# Design review: an 80-residue minibinder against a treble-clef zinc-finger protein

The target was the elongation factor G-binding protein C-terminal treble-clef zinc-finger domain-containing protein from Actinomycetes.

Target sequence: MDALTDKQIRRSMVNCSRGEADRMTIPFDVTGLDWDTLDFLGWTDPKAPLRAYIVAWHDGEPVGIGLRVADSQGTRRLAGLCGLCRSTRTGMVKLFTARRATKASQEWNSLGMYMCADLACSKYARLEKATGDFMPDGTLGADERAAGLRVRVGRFLGEVLSAS

Starting binder and first reference: GETYFEAYAKLSPEDKELIIQALIVVLNSKDIEEPSKISFDRFKAIGKKRLPGYYAGVSDATIRRMHRAAQLFFREAAAR

Predicted structure:
């Protein structure tokens, strides 16, 4: 993805207050990221471990959303199945929820998605298949998996932005 | 016997998407200790509860094919 600045990331947030966006912890150097290998940027707040964030370009604009960790329990013997990258190699999958960006329904209209606990889906989408990943949608190459990841991230962001 | 991918290949494009959504819900559910042994009735109930828009108008025959494919997936994933 095209690079974003810290300021762009904070201003991109569509479902949290200005105060939350200004105070959220970004626990890495944004300028040091390998943006070309990212389909979205995701992280957990180390000071608030039940809070997470994702940011991506959506219809030509940076769009970021705040997430809450709703259910952190994965399977013990089977790796979880991420709803974004569709990999079973992520080690742990958590249920994340996002409030819709609409004012009237924020309490009753949260959207859920199972995602890699570390939000490193772009990495898992690009792993070679020879390393034991068993993906439900077949033997897709890394480029096809990354493209699918971008589509599903965009769909989820669109649902958060949608009134319905 | 039949493999997961052989069973998956027989599904329509819509049913391929539906089985993937069902796999996500079942595999990530902490209430299910042994996904490879999930009964048809439990599989159907979870899908209808968690994915009602996807399951609208879906026949029991289709759900049985998806249940078979899901059991194969969980069994083969566990063997890796």
């Amino acid at each position: 993805m095209d690079a974003l600045t810290d300021k762009q990331i904070r201003r991109s947030m569509v479902n949290c207050s200005r105060g939350e966006a200004d105070r959220m912890t970004i626990p890495f150097d944004v300028t040091g990221l390998d943006w070309d290998t990212l389909d979205f940027l995701g992280w957990t707040d180390p000071k608030a471990p039940l809070r997470a964030y994702i940011v991506a370009w959506h219809d030509g604009e940076p769009v970021g959303i705040g997430l809450r960790v709703a259910d952190s329990q994965g399977t013990r013997r089977l790796a979880g199945l991420c709803g974004l990258c569709r990999s079973t190699r992520t080690g742990m999958v958590k249920l994340f929820t996002a409030r819709r960006a609409t004012k009237a329904s924020q309490e009753w209209n949260s959207l859920g998605m199972y995602m890699c606990a570390d939000l490193a889906c772009s990495k898992y989408a690009r792993l070679e298949k020879a390393t034991g990943d068993f993906m439900p949608d077949g033997t897709l190459g890394a480029d096809e998996r990354a493209a699918g990841l971008r589509v599903r991230v965009g769909r989820f962001l669109g649902e958060v932005l949608s009134a319905s | 016997g039949e493999t997961y991918f052989e069973a998956y290949a027989k599904l329509s494009p819509e049913d391929k998407e539906l089985i993937i959504q069902a796999l996500i819900v079942v595999l990530n559910s902490k209430d299910i200790e042994e996904p490879s042994k999930i009964s048809f009735d439990r599989f159907k109930a979870i899908g209808k509860k968690r994915l009602p828009g996807y399951y609208a108008g879906v026949s029991d025959a289709t759900i049985r094919r998806m249940h078979r494919a899901a059991q194969l997936f969980f069994r083969e994933a566990a063997a890796r």

All structures and effects of substitutions described here were predicted by computation rather than measured.

## 1. Tyr8 to Asn

According to the prediction, Tyr8 to Asn made the binder far worse at holding the target. Tyr8, in helix 1, had rested against target Asp137, and the shorter asparagine probably could not replace the ring's broad surface. The candidate could not be placed reliably on the target, so its contacts were unknown. The reference stood.

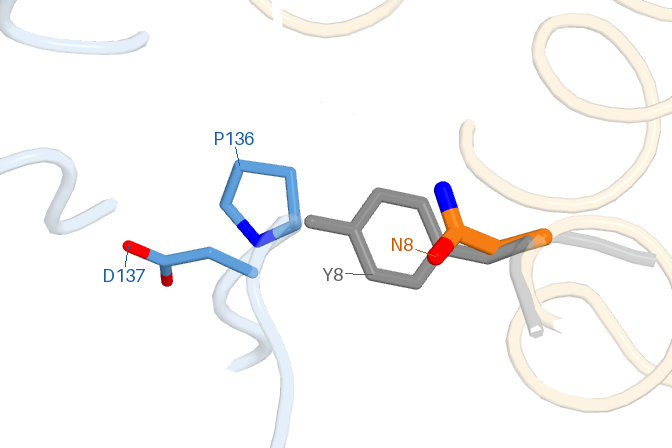
Tyr8 to Asn laid onto the earlier pose, with the old side chain gray, the new one orange, and target Pro136 and Asp137 blue. The close-ups each come from a single predicted structure, whose polar contacts are dashed; a bond that most other predictions lack is treated as absent in the text.

## 2. Ala77 to Leu

The predicted outcome of Ala77 to Leu was a large improvement in engagement of the target. Alanine at this helix 5 position had reached only target Phe134, whereas leucine also met Ala79 and Thr88. The larger nonpolar side chain appeared to fill the space between these target loop residues. This candidate became the reference.

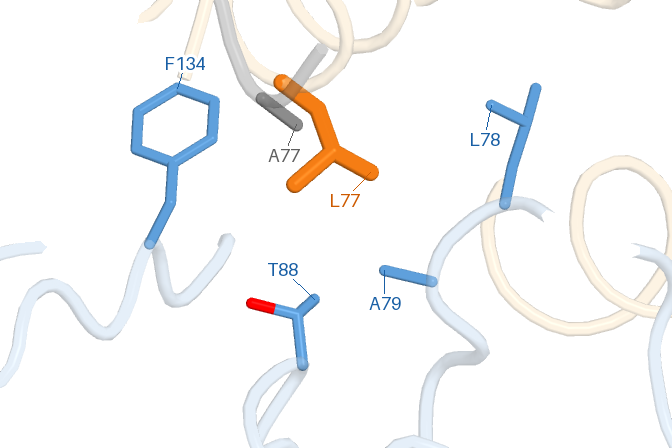
Ala77 to Leu, with target Leu78, Ala79, Thr88 and Phe134.

## 3. Leu18 to Ala and Gln71 to Leu

The binder was altered by Leu18 to Ala in helix 2 and Gln71 to Leu in helix 5. Its modelled grip was thereby tightened. Neither position made a consistent target contact before or after, so the contacts did not explain the gain, and neither substitution could be credited alone. Both were carried forward with Leu77.

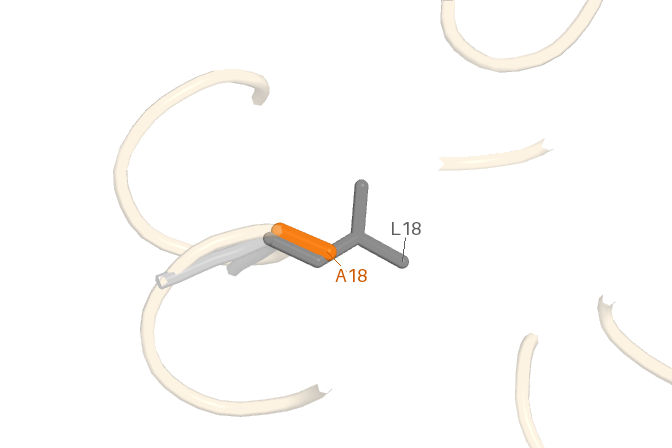
Leu18 to Ala, with no target residue near enough to be drawn.

## 4. Gln21 to Glu

Once Gln21 to Glu was introduced, predicted binding was neither appreciably tighter nor weaker. Gln21, in helix 2, had only grazed target Arg86, while glutamate formed a salt bridge with it. Elsewhere, binder Lys30 settled against target Asp71, and binder Arg50 lost a hydrogen bond to target Tyr114. The new bridge may have added little because binder Glu17 already paired with Arg86. The reference was unchanged.

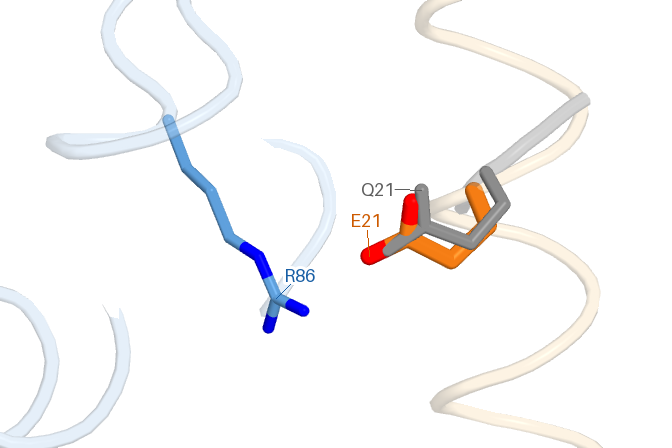
Gln21 to Glu, with target Arg86.

## 5. Tyr4 to Leu and Phe73 to Tyr

With Tyr4 to Leu and Phe73 to Tyr, the binder was expected to bind far less readily. Both original rings, in helices 1 and 5, had lain against target Phe134 and Pro136, and Tyr4 had hydrogen-bonded to the Pro136 backbone. Leu4 made no lasting contact, Tyr73 kept only Phe134, and the binder shifted on the target.

Leucine lacks tyrosine's reach and hydroxyl, while a new hydroxyl at position 73 may have suited the nonpolar surroundings poorly. Either could have driven the loss, and neither was kept.

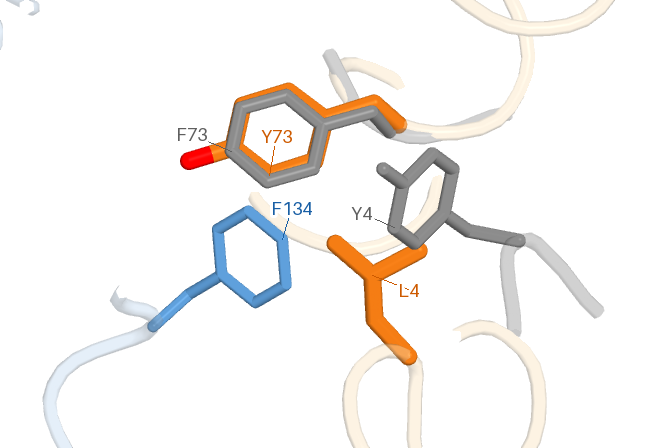
Tyr4 to Leu and Phe73 to Tyr near target Phe134, with the old binder laid onto the new pose.

## 6. Leu77 to Ala

By the model's reckoning, the Leu77 to Ala candidate was a weaker binder than the reference. The reversal retained target Phe134 but gave up Ala79 and Thr88, and closer contact between binder Lys30 and target Asp71 did not compensate. This supported the inference that leucine's extra reach mattered, and Leu77 stayed.

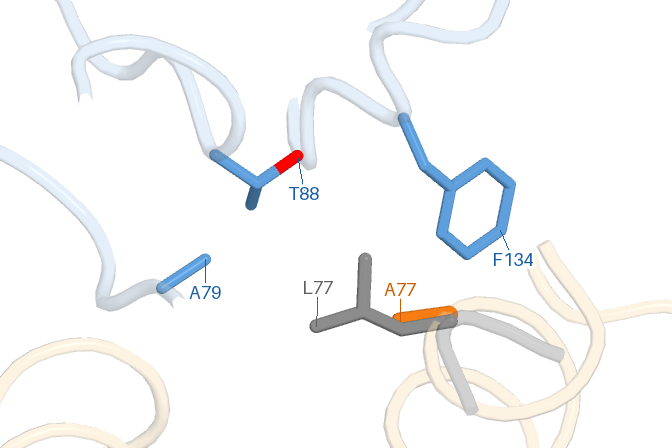
Leu77 to Ala, with target Ala79, Thr88 and Phe134.

## 7. Lys30 to Pro and Asp41 to Ala

Lys30 to Pro and Asp41 to Ala left the binder, according to the prediction, about as good at holding the target. In a binder loop, the salt bridge from Lys30 to target Asp71 gave way to a glancing contact between proline and target Gln73. Position 41, in helix 3, had no regular target partner in either form. The bridge therefore seemed dispensable, though the pair was not adopted.

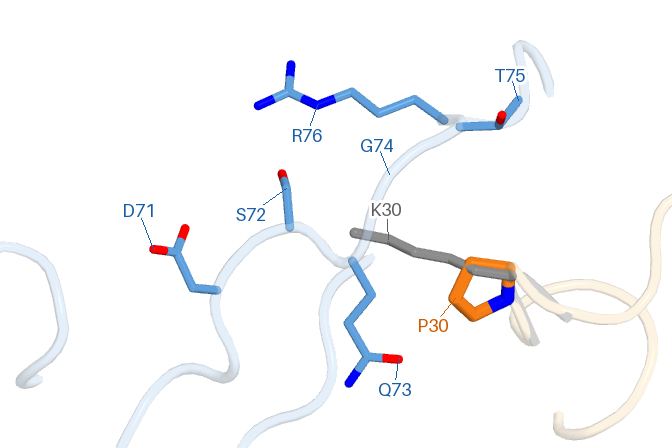
Lys30 to Pro, beside the target stretch from Asp71 to Arg76.

## 8. Phe5 to Gln

The computed outcome of Phe5 to Gln was essentially no change in engagement. The helix 1 ring had contacted target Phe134 and Gly138, whereas glutamine merely brushed Gly138 and Thr139. Several other binder residues bordered Phe134, which may have made this ring expendable. The reference kept Phe5.

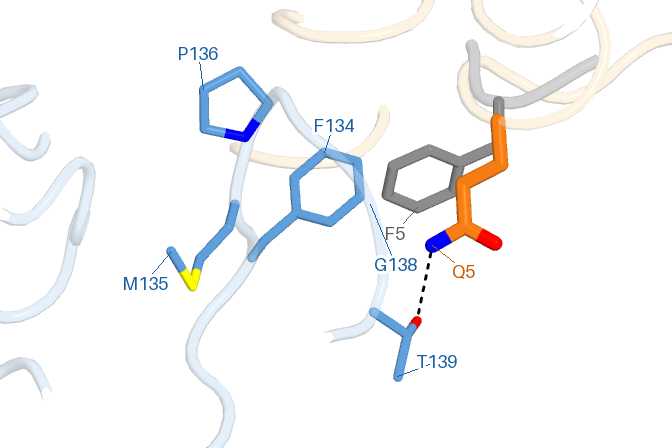
Phe5 to Gln, with target Phe134, Pro136, Gly138 and Thr139.

## 9. Leu27 to Pro and Lys30 to Glu

The binder received Leu27 to Pro and Lys30 to Glu, and its predicted grip loosened greatly. Leu27, in helix 2, had touched target Gly80 and Leu81 and made a backbone hydrogen bond to target Arg77. Neither new residue held a contact, and binder Asn28 lost its hold on target Leu81 and Val93.

Proline lacks a backbone amide hydrogen and plausibly distorted the helix. Candidate 7 suggested that losing Lys30 was tolerable, but Glu30 might have been repelled by target Asp71, so the blame could not be apportioned. Both were dropped.

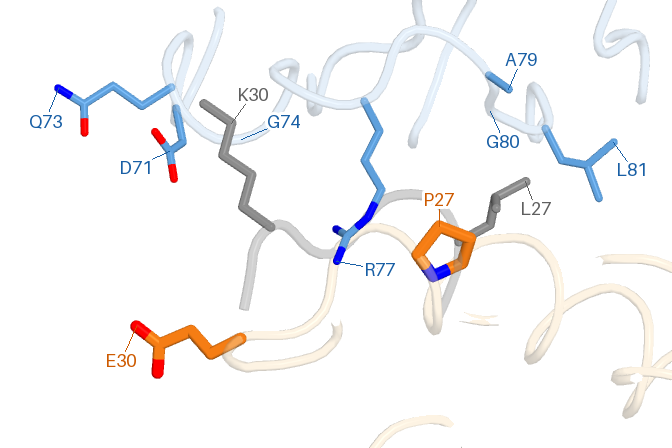
Leu27 to Pro and Lys30 to Glu, with target Asp71, Arg77, Gly80 and Leu81.

## 10. Glu17 to Gln and Leu77 to Arg

Once Glu17 to Gln and Leu77 to Arg were introduced, the design became a far weaker binder in the model. In helix 2, the salt bridge from Glu17 to target Arg86 was reduced to a hydrogen bond. Binder Arg77 kept target Phe134 but lost Ala79 and Thr88, and the pose moved. Removing a complementary charge and placing a charge where leucine had fitted could both have contributed. The reference stood.

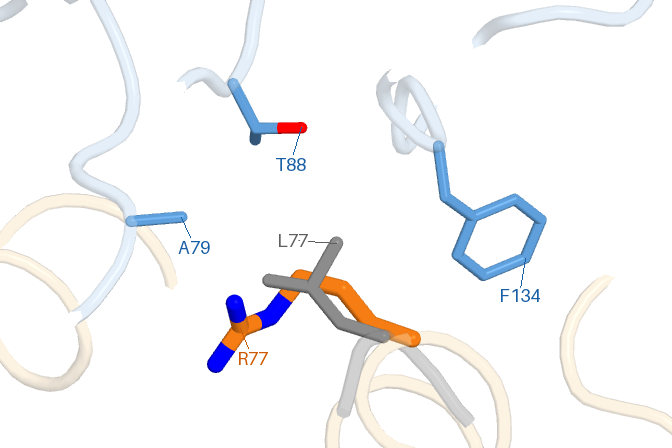
Leu77 to Arg, with target Ala79, Thr88 and Phe134.

## 11. Ser29 to Asp and Ile63 to Val

Carrying Ser29 to Asp and Ile63 to Val, the binder was predicted to bind much as before. Loop residue 29 exchanged a backbone hydrogen bond to target Arg77 for a faint contact with target Tyr114, suggesting that the bond was not essential. Position 63, in helix 5, had no persistent contact either way. Neither substitution was retained.

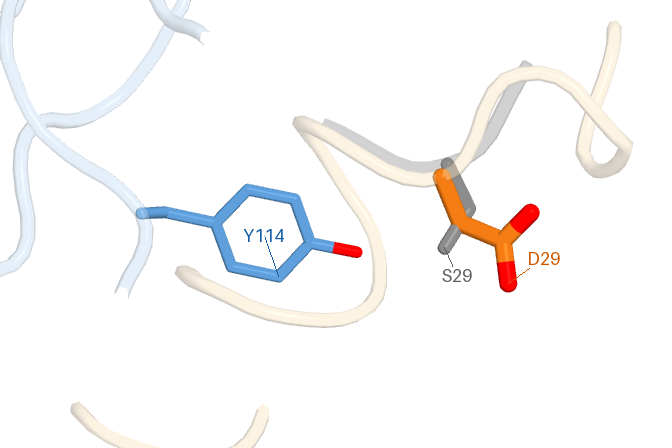
Ser29 to Asp, with target Tyr114.

## 12. Asn28 to Gln and Glu76 to Val

By the model's reckoning, the candidate with Asn28 to Gln and Glu76 to Val bound far more weakly than the reference. Asn28, in helix 2, had hydrogen-bonded to the backbone of target Leu81 and sat against the target's strand residues Val93 and Tyr114. Glutamine kept only Tyr114, and binder Ile24 and Leu27 also lost contacts.

Val76, in helix 5, still met target Phe134 as glutamate had. That pointed to glutamine being too long for the site, although its effect was not isolated. The pair was set aside.

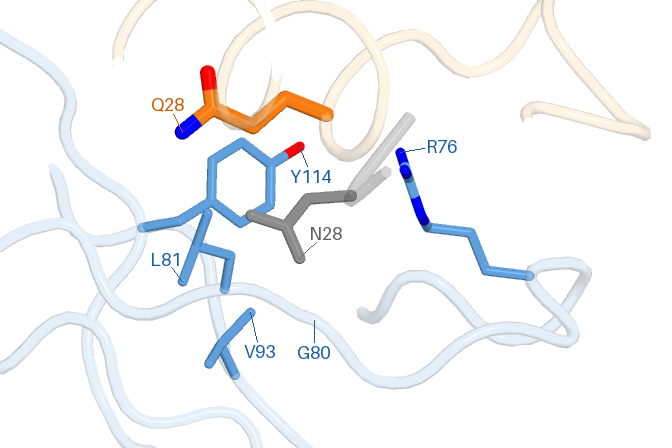
Asn28 to Gln, with target Gly80, Leu81, Val93 and Tyr114.

## 13. Leu77 to Ala and Arg80 to Gly

According to the prediction, Leu77 to Ala with Arg80 to Gly made the binder worse at holding the target. Ala77 again fell short of target Ala79 and Thr88, and the terminal glycine lost arginine's contact with target Phe134. The decline resembled that of candidate 6, so losing leucine could have accounted for it. The reference was kept.

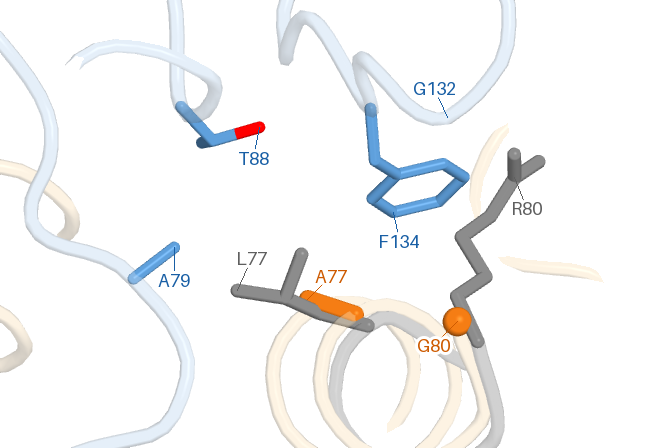
Leu77 to Ala and Arg80 to Gly, with target Ala79, Thr88, Gly132 and Phe134.

## 14. Ile24 to Leu and Val25 to Ser

The modelled outcome of Ile24 to Leu and Val25 to Ser, both in helix 2, was a large loss of engagement. Residue 24 stayed against target Leu81 but traded Tyr114 for Gly83. Serine lost valine's light touch on Tyr114, and binder Asn28 parted from target Val93. Altered branching at position 24, added polarity at 25, or both may have spoiled the fit against the target's strands. Neither was carried forward.

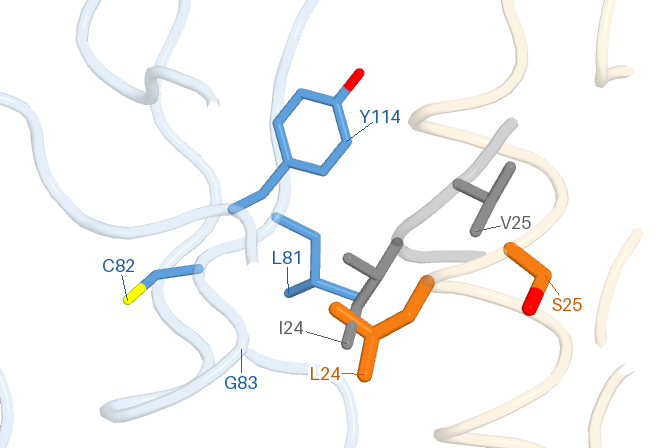
Ile24 to Leu and Val25 to Ser, with target Leu81, Cys82, Gly83 and Tyr114.

## 15. Gln21 to Glu and Phe74 to Ile

The binder was altered by Gln21 to Glu and Phe74 to Ile, and its computed grip tightened. Glu21 again formed a salt bridge with target Arg86. In helix 5, Ile74 skimmed target Leu78 where phenylalanine had made no stable contact. Binder Phe73 gained target Met135, while binder Leu27 lost target Gly80.

Because Glu21 alone had been neutral, the gain probably required Ile74, perhaps through a subtle resettling of the helix. Whether it also required Glu21 was untested. Both entered the reference.

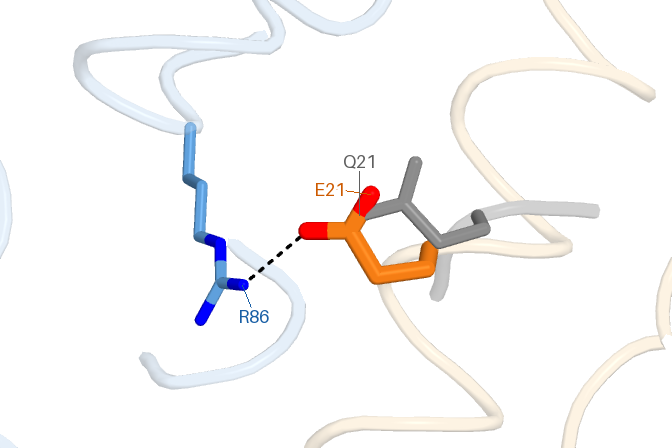
Gln21 to Glu, beside target Arg86.

## The best design and what the target favored

Candidate 15 was the best overall. It combined Leu18 to Ala, Gln21 to Glu, Gln71 to Leu, Phe74 to Ile and Ala77 to Leu. Its interface was modelled with confidence, and its predicted binding was far better than that of the start.

Final sequence: GETYFEAYAKLSPEDKEAIIEALIVVLNSKDIEEPSKISFDRFKAIGKKRLPGYYAGVSDATIRRMHRAALLFIRELAAR

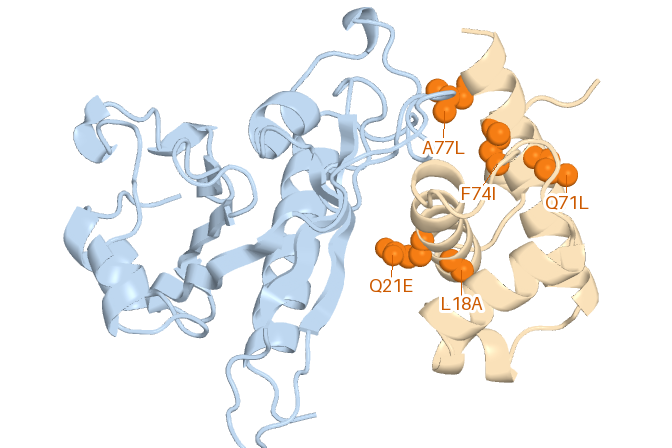
The whole final complex, with the target pale blue, the binder pale orange, and side chains that differ from the start as orange spheres.

The predictions favored nonpolar coverage of the target loop from Phe134 to Asp137. The clearest preferences were for binder Tyr8 against Asp137 and binder Leu77 spanning Phe134, Ala79 and Thr88. Paired substitutions also argued for keeping Tyr4 and Phe73 at target Pro136.

On binder helix 2, again judging from pairs, they favored acidic Glu17 at target Arg86, branched Ile24 and Leu27 at target Leu81, and the short amide of Asn28 at that residue's backbone. Ala18 with Leu71, and Glu21 with Ile74, helped for less certain reasons.

Binder Phe5, Ser29 and Lys30 appeared replaceable, as did the hydrogen bond from binder Arg50 to target Tyr114, which vanished in better, unchanged and worse candidates alike. The predictions disfavored asparagine at position 8 and alanine at 77, along with combinations that put a charge at 77, proline in helix 2, leucine at 24 or a longer amide at 28.